Nanobody replacements against an Albimonas response regulator receiver domain

The target is a response regulator receiver domain-containing protein from Albimonas.

Target sequence: MTPIPLIALVDDDAPFLRAMESLMRALGWRAEGFSSAEGFLGSTARTEAACIVSDVQMPGMGGMELMRRLAAEGGGAPVILVTARTEARLDEEARAGGALCLLRKPVEPQALIDCVSRALDAA

Starting nanobody, numbered sequentially: QVQLVESGGGLVQAGGSLRLSCAASRRDYIILEMAWFRQAPGKEREFVAKIFWYSGSTTYGDSVKGRFTISRDKGKNTVYLQMDSLKPEDTAVYYCAALAVSSDDSSFEPIEYWGQGTQVTVSS

Predicted starting complex, target first:
Amino acid sequence: MTPIPLIALVDDDAPFLRAMESLMRALGWRAEGFSSAEGFLGSTARTEAACIVSDVQMPGMGGMELMRRLAAEGGGAPVILVTARTEARLDEEARAGGALCLLRKPVEPQALIDCVSRALDAA
Amino acid sequence: QVQLVESGGGLVQAGGSLRLSCAASRRDYIILEMAWFRQAPGKEREFVAKIFWYSGSTTYGDSVKGRFTISRDKGKNTVYLQMDSLKPEDTAVYYCAALAVSSDDSSFEPIEYWGQGTQVTVSS
């Protein structure tokens, strides 16, 4: 018996955060949304999540720094980054930091679902 | 739009079995889950079974647990309901339902779709 995986969602855009939560739950997964990286890091989801989806640009700690902190802890869950930014260097930066995917807003549902599915298969 | 076509209904004696099928015709939509509901004359529509499309996880109504099995074939966009140990109380119109999002809708707003139903009659 395998517990239902938890998807942690980190984004300061409240409507988008709620949309992502609803999508994950409709796919049959648990979902917990955080409006900041700091809120996520202070929660039990930090160690419980099977997959983390984070916006790159947020007030305070951004998604790249969040990813680096999780990697420093060793063996953290796969990270999927989401961004409205278009700079090509972000692809390389995300890859170098170990992100599973970098998705550009507006996010297509299939692309997000595919990345989360890959994250859950790798875990 | 998602169109749902049920088949496999009919008349069967108590203790018998039937297998319902529901094929989803989809263009530009992503199916998130599919389900079966039923409605007997004079009664409220009742949840029967649900399957999450990607994870394959299933949920059953109490009255059918252990007797009915929901499954899917992702390649055919089809969900099935295997109904075993049928009872007269299972007599109803069985409806297929799907929850889907448009593939280009970044708001991820799910839309609920329903089939037209197929009659299952279980005689004593």
């Amino acid at each position: 018996m395998t517990p239902i995986p938890l998807i942690a969602l980190v984004d300061d855009d409240a409507p988008f955060l709620r949309a992502m939560e609803s999508l994950m739950r409709a796919l049959g997964w648990r979902a917990e949304g955080f409006s900041s990286a700091e809120g996520f890091l202070g929660s039990t989801a930090r160690t419980e999540a099977a997959c983390i989806v984070s916006d790159v640009q947020m007030p305070g700690m951004g998604g790249m720094e969040l990813m680096r902190r999780l990697a420093a802890e060793g063996g953290g869950a796969p990270v999927i980054l989401v961004t409205a930014r278009t700079e090509a260097r972000l692809d390389e930066e995300a890859r170098a930091g170990g992100a599973l995917c970098l998705l550009r807003k507006p996010v297509e549902p299939q692309a997000l679902i595919d990345c989360v599915s890959r994250a859950l298969d790798a875990a | 739009q998602v169109q749902l076509v049920e088949s496999g209904g009919g008349l069967v004696q108590a203790g018998g079995s039937l297998r319902l099928s529901c094929a989803a015709s989809r263009r530009d939509y992503i199916i998130l889950e599919m389900a079966w509901f039923r409605q007997a004359p004079g009664k409220e529509r009742e949840f029967v079974a649900k399957i999450f499309w990607y994870s394959g996880s299933t949920t059953y109504g109490d009255s059918v647990k252990g007797r009915f099995t929901i499954s899917r074939d992702k390649g055919k966009n089809t969900v099935y309901l295997q109904m075993d140990s049928l009872k007269p109380e299972d007599t109803a119109v069985y409806y297929c339902a799907a929850l889907a999002v448009s593939s280009d809708d970044s708001s991820f707003e799910p839309i609920e779709y329903w089939g037209q139903g197929t009659q299952v009659t279980v005689s004593s």

All structures and binding effects here are computed, not measured, and may be mistaken.

The starting nanobody is the first template, meaning the best design so far, and it receives S103P and S106T in CDR3. S103 grazes target E108 and P109, while S106 rests on target P106. If these replacements were made, binding would probably be about the same, so neither is kept. The threonine also reaches target V107 and the proline only brushes target P109, apparently with little net effect.

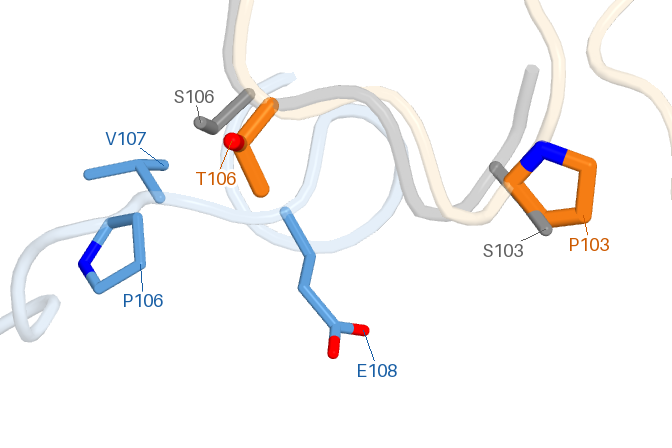
S106T and S103P near target P106, V107 and E108, with old side chains gray, new ones orange and target residues blue. In every panel, a dashed line is a polar contact in that particular model; only those that persist from model to model count as bonds in the text.

Next come L99V and D105W, at CDR3 positions that lightly touch target A26 and P109, respectively. The mutant's predicted binding is diminished, and the template stays. V99 has no steady contact, while W105 covers target F16, A19, M20, L23, V107 and P109 and hydrogen-bonds to the V107 backbone. In the template, that hydrophobic patch belongs to binder F108, so the tryptophan may be competing for it. The pose shifts, and binder I30 and L32 lose some packing.

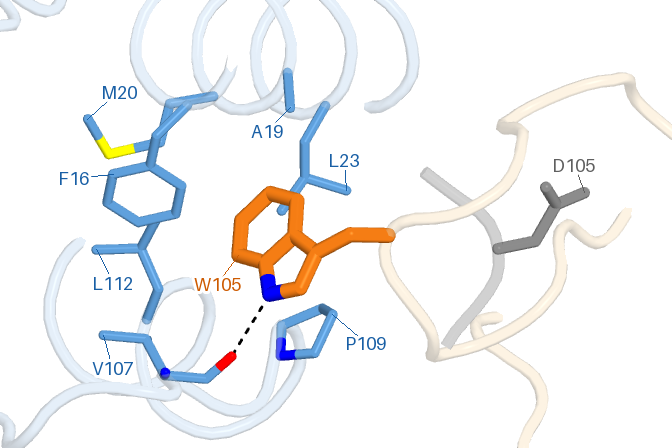
D105W by target F16, M20 and L23, with the old binder overlaid on the new pose.

Another design pairs S55D in CDR2 with D105N. S55 skims target L27 and W29, and D105 skims target P109. For binding, the pair is predicted to be very harmful and is dropped. The contacts are unchanged and don't explain this, although a charge beside leucine and tryptophan could be unfavorable.

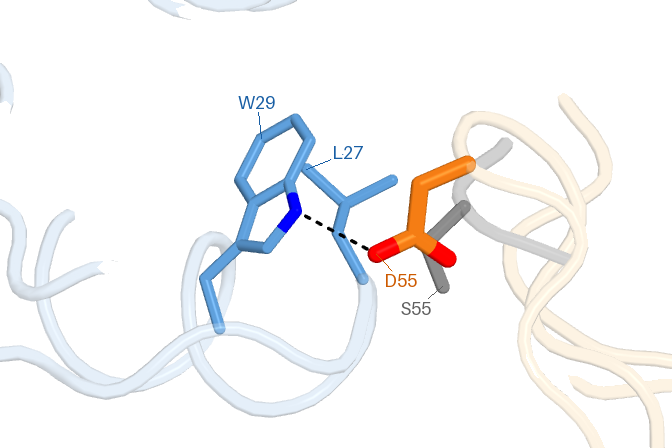
S55D beside target L27 and W29.

S107P and F108W change neighbors in CDR3. S107 only brushes target A19, but F108 packs against target F16, A19, M20, L23, V107, P109 and L112. With these replacements, binding would probably be badly compromised, so the template stands. W108 keeps most of the patch and hydrogen-bonds to the target V107 backbone, P107 grazes target P15 and A19, and binder S106 loses its packing on target P106. The larger ring, the rigid proline or both may strain the loop.

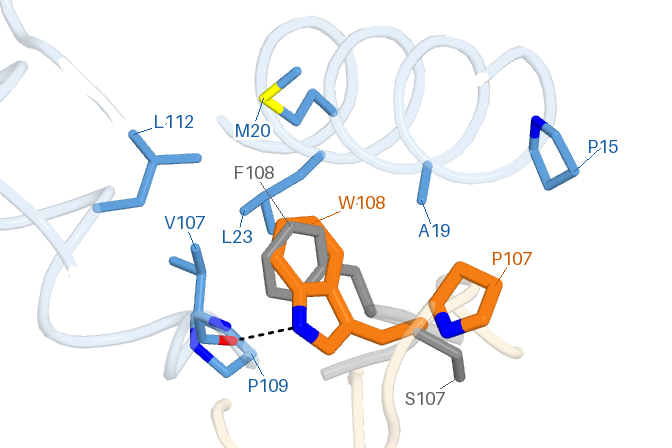
F108W and S107P among target P15, A19, M20, L23 and V107.

F52L and S103I follow. F52, in CDR2, lies against target A26, L27 and G28, while S103 is marginally in touch with target E108 and P109. Modelled binding is greatly diminished, and both are discarded. No reliable pose emerges. Leucine may be a poor substitute for a flat ring here, but S103I could also be responsible.

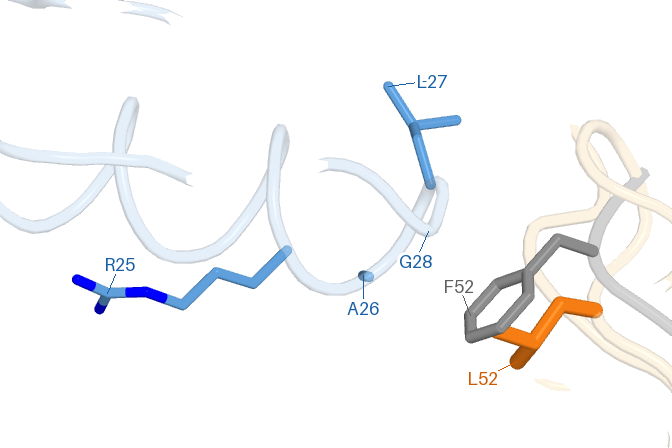
F52L near target R25, A26, L27 and G28.

The next design combines S55T, at the light contact with target L27 and W29, and F108P, on the hydrophobic patch. The pair is predicted to be very harmful and is not kept. The pose moves: P108 packs only on target R18, T55 just grazes target L27, and binder F52, Y54 and S106 lose interactions. Proline probably cannot fill the space the phenyl ring occupied.

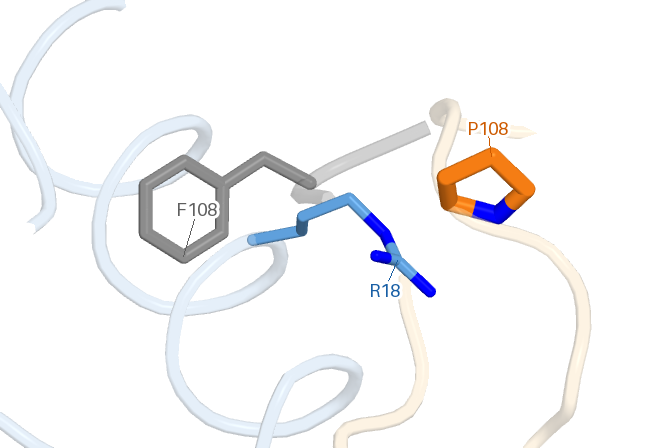
F108P by target R18, with the old binder overlaid on the new pose.

Y54W comes with D105V. Y54, in CDR2, packs on target L27 and I113 and hydrogen-bonds to target Q110, while D105 grazes target P109. If these were made, binding would probably be severely compromised, so the template is unchanged. W54 lies against target L27 and Q110 without the hydrogen bond or I113, V105 still grazes target P109, and binder E33 gains target A26. The bulkier ring may fit poorly, or the branched valine may disturb CDR3.

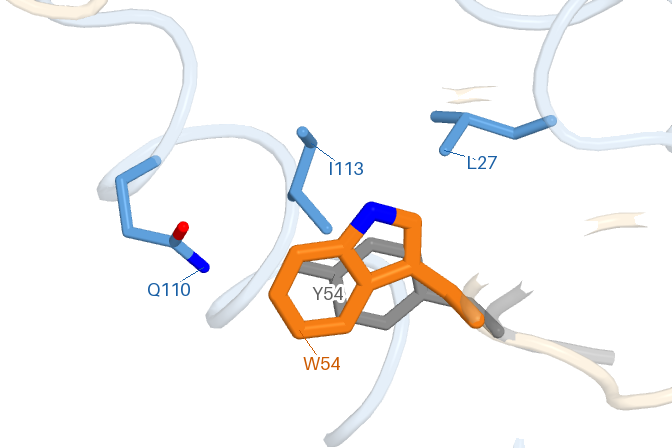
Y54W with target L27, Q110 and I113.

Y54E and F108G replace two aromatics, one on target L27 and I113 and the other on the patch around target M20. Predicted binding is sharply diminished, and neither is retained. The model finds no dependable pose, plausibly because neither glutamate nor glycine can cover the nonpolar surface those rings did.

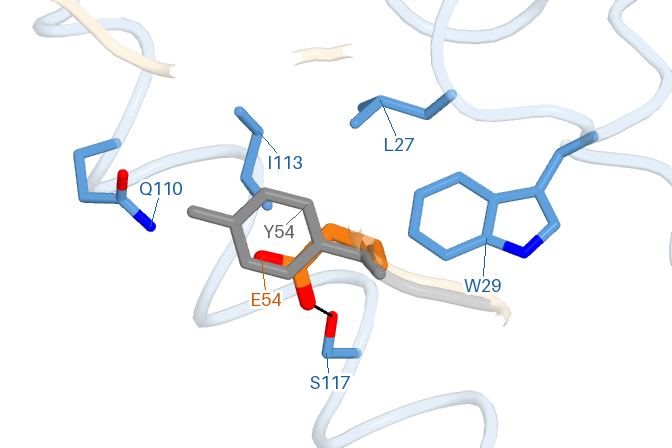
Y54E near target L27, W29, Q110 and I113.

Y54F and D105G remove the hydroxyl from the tyrosine bonded to target Q110 and the side chain that grazes target P109. For predicted binding, they are roughly inconsequential, and the template stays. F54 packs only on target L27, and G105 brushes target V107 and P109. Binder P110 gains packing on target S22, while binder S106 loses target P106. The hydrogen bond therefore looks dispensable, and its loss is an unlikely explanation for the Y54W design's result.

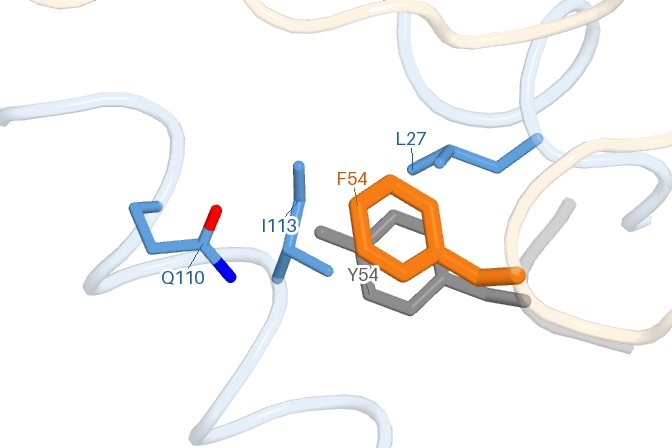
Y54F with target L27, Q110 and I113.

S106T returns, now with S102A. S106 rests on target P106, and S102 has slight contact with target P109. With this pair, binding would probably be improved, and the design becomes the template. T106 packs along target P106, V107 and E108, while A102 still only grazes target P109. Threonine's extra methyl may help, but it brought no net gain alongside S103P, so the partner replacement seems to matter.

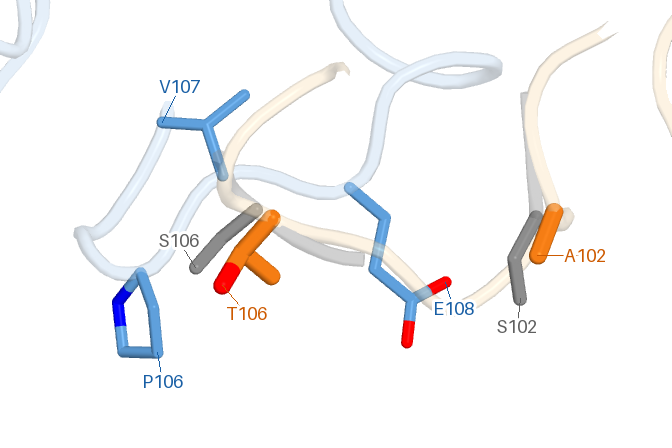
S106T and S102A near target P106, V107 and E108.

The new template receives S55Q and S107R, at serines that skim target L27 and W29, and target A19, respectively. Predicted binding is essentially preserved, and neither is adopted. Q55 now packs on target G28 and W29, while R107 hardly touches target A19. Both positions seem to have room for longer side chains.

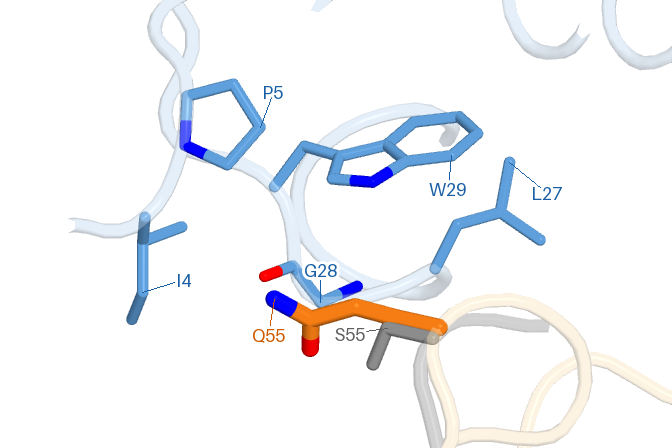
S55Q near target L27, G28 and W29.

L32F and T106W come next. L32, in CDR1, packs on target L23, A26 and L27, and T106 on target P106 through E108. The pair is predicted to be very harmful and is dropped. F32 loses target L23, while W106 moves onto the patch that binder F108 covers in the template and hydrogen-bonds to the target V107 backbone. Binder I30, F52 and V101 each lose packing. As with W105, the added bulk may displace an arrangement that already fits.

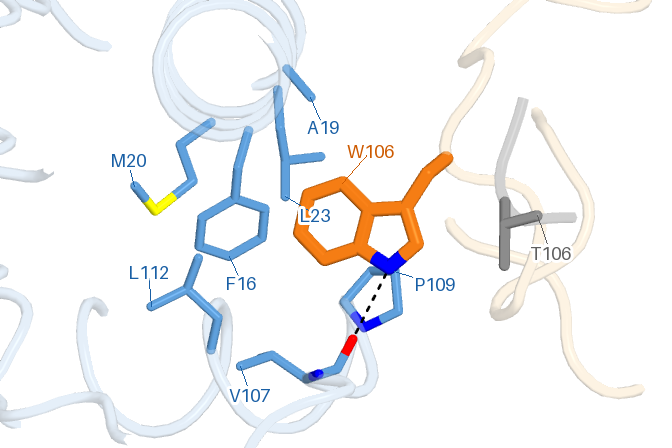
T106W by target F16, M20 and V107, with the old binder overlaid on the new pose.

D104E and S107I alter a residue with no steady target contact and one that brushes target A19. If they were made, binding would probably be compromised, so the template holds. The contacts stay as they were and offer no explanation.

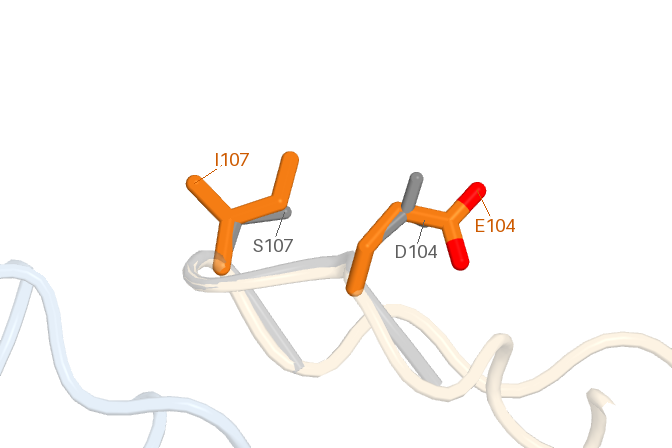
S107I and D104E, with no target residue close enough to be drawn.

S55I and S57R are both in CDR2, where S55 grazes target L27 and W29 and S57 makes no lasting contact. The mutant's predicted binding is enhanced, and it becomes the template. I55 packs on target G28 and W29, while R57 reaches target I4 and G28 and hydrogen-bonds to the G28 backbone. Glutamine at 55 touched the same residues without a net gain, so isoleucine's nonpolar surface, arginine's reach or both may make the difference.

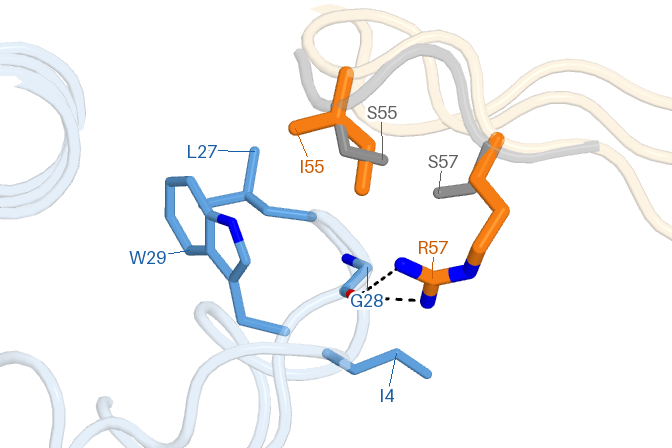
S55I and S57R with target I4, L27, G28 and W29.

F108W is tried on this template with S103G. F108 covers the hydrophobic patch, and S103 skims target E108 and P109. For binding, the pair is predicted to be very harmful and is discarded. W108 keeps the whole patch and hydrogen-bonds to the target V107 backbone, but binder T106 loses its packing on that valine. G103 only grazes target E108 through Q110. Both F108W designs fare poorly with different partners, suggesting that tryptophan crowds this site.

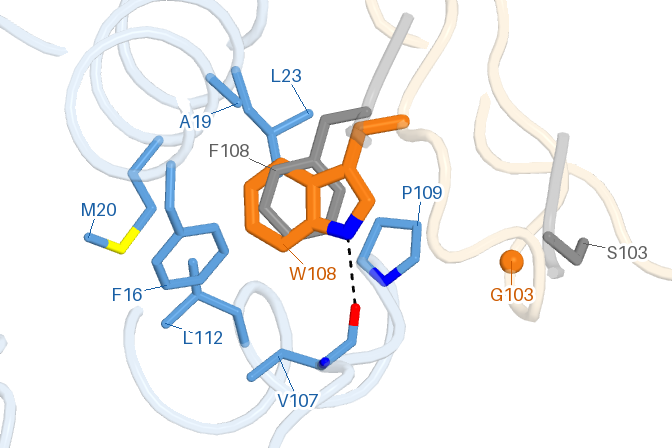
F108W and S103G with target F16, M20, L23, V107 and L112.

S107V and P110L replace CDR3 residues that lightly touch target A19 and S22, respectively. With these, binding would probably be improved, and both are carried forward. V107 on the binder still only brushes target A19, but L110 packs against target S22. Leucine's longer reach may help, as may releasing proline's backbone constraint, though the two replacements are not separated.

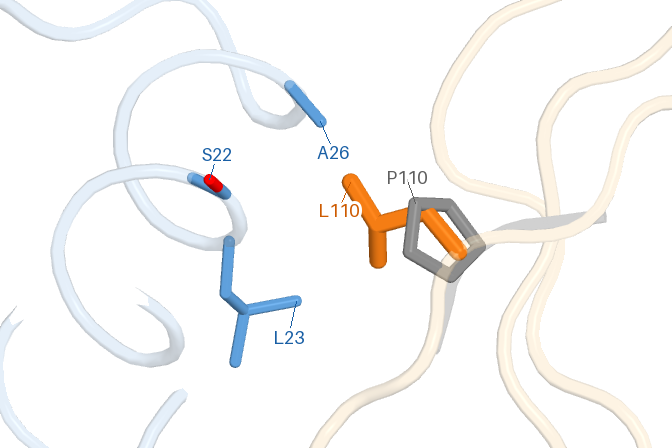
P110L beside target S22, L23 and A26.

That design is the best overall. It carries S55I, S57R, S102A, T106 in place of serine, S107V and P110L, has a confidently modelled interface, and is predicted to bind far better than the starting nanobody.

Final sequence: QVQLVESGGGLVQAGGSLRLSCAASRRDYIILEMAWFRQAPGKEREFVAKIFWYIGRTTYGDSVKGRFTISRDKGKNTVYLQMDSLKPEDTAVYYCAALAVASDDTVFELIEYWGQGTQVTVSS

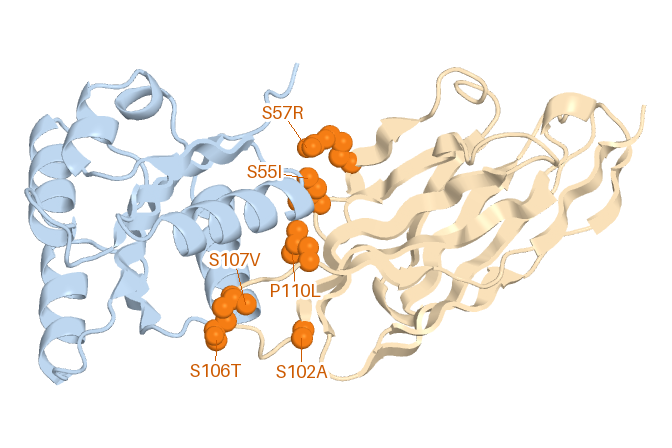
The final complex, with the target pale blue, the binder pale orange and side chains that differ from the start as orange spheres.

The predictions favor a binder that covers the target's nonpolar helical face with well-sized side chains. Phenylalanine at binder 108 suits the patch formed by target F16, A19, M20, L23, V107, P109 and L112. Binder L32 and F52 cover target A26 and L27, with tyrosine or phenylalanine at 54 also on L27. Binder I30 and V101, never varied, supply aliphatic packing on target P109.

Around that core, the predictions favor isoleucine at binder 55 and arginine at 57 near target G28, threonine at 106 along target P106 through E108, and leucine at 110 on target S22. Alanine at binder 102 and valine at 107 accompany them with little direct contact. They disfavor designs with tryptophan at binder 54, 105, 106 or 108, aspartate at 55, or no aromatic ring at 52, 54 or 108. Since every replacement came with a partner, these preferences remain inferences.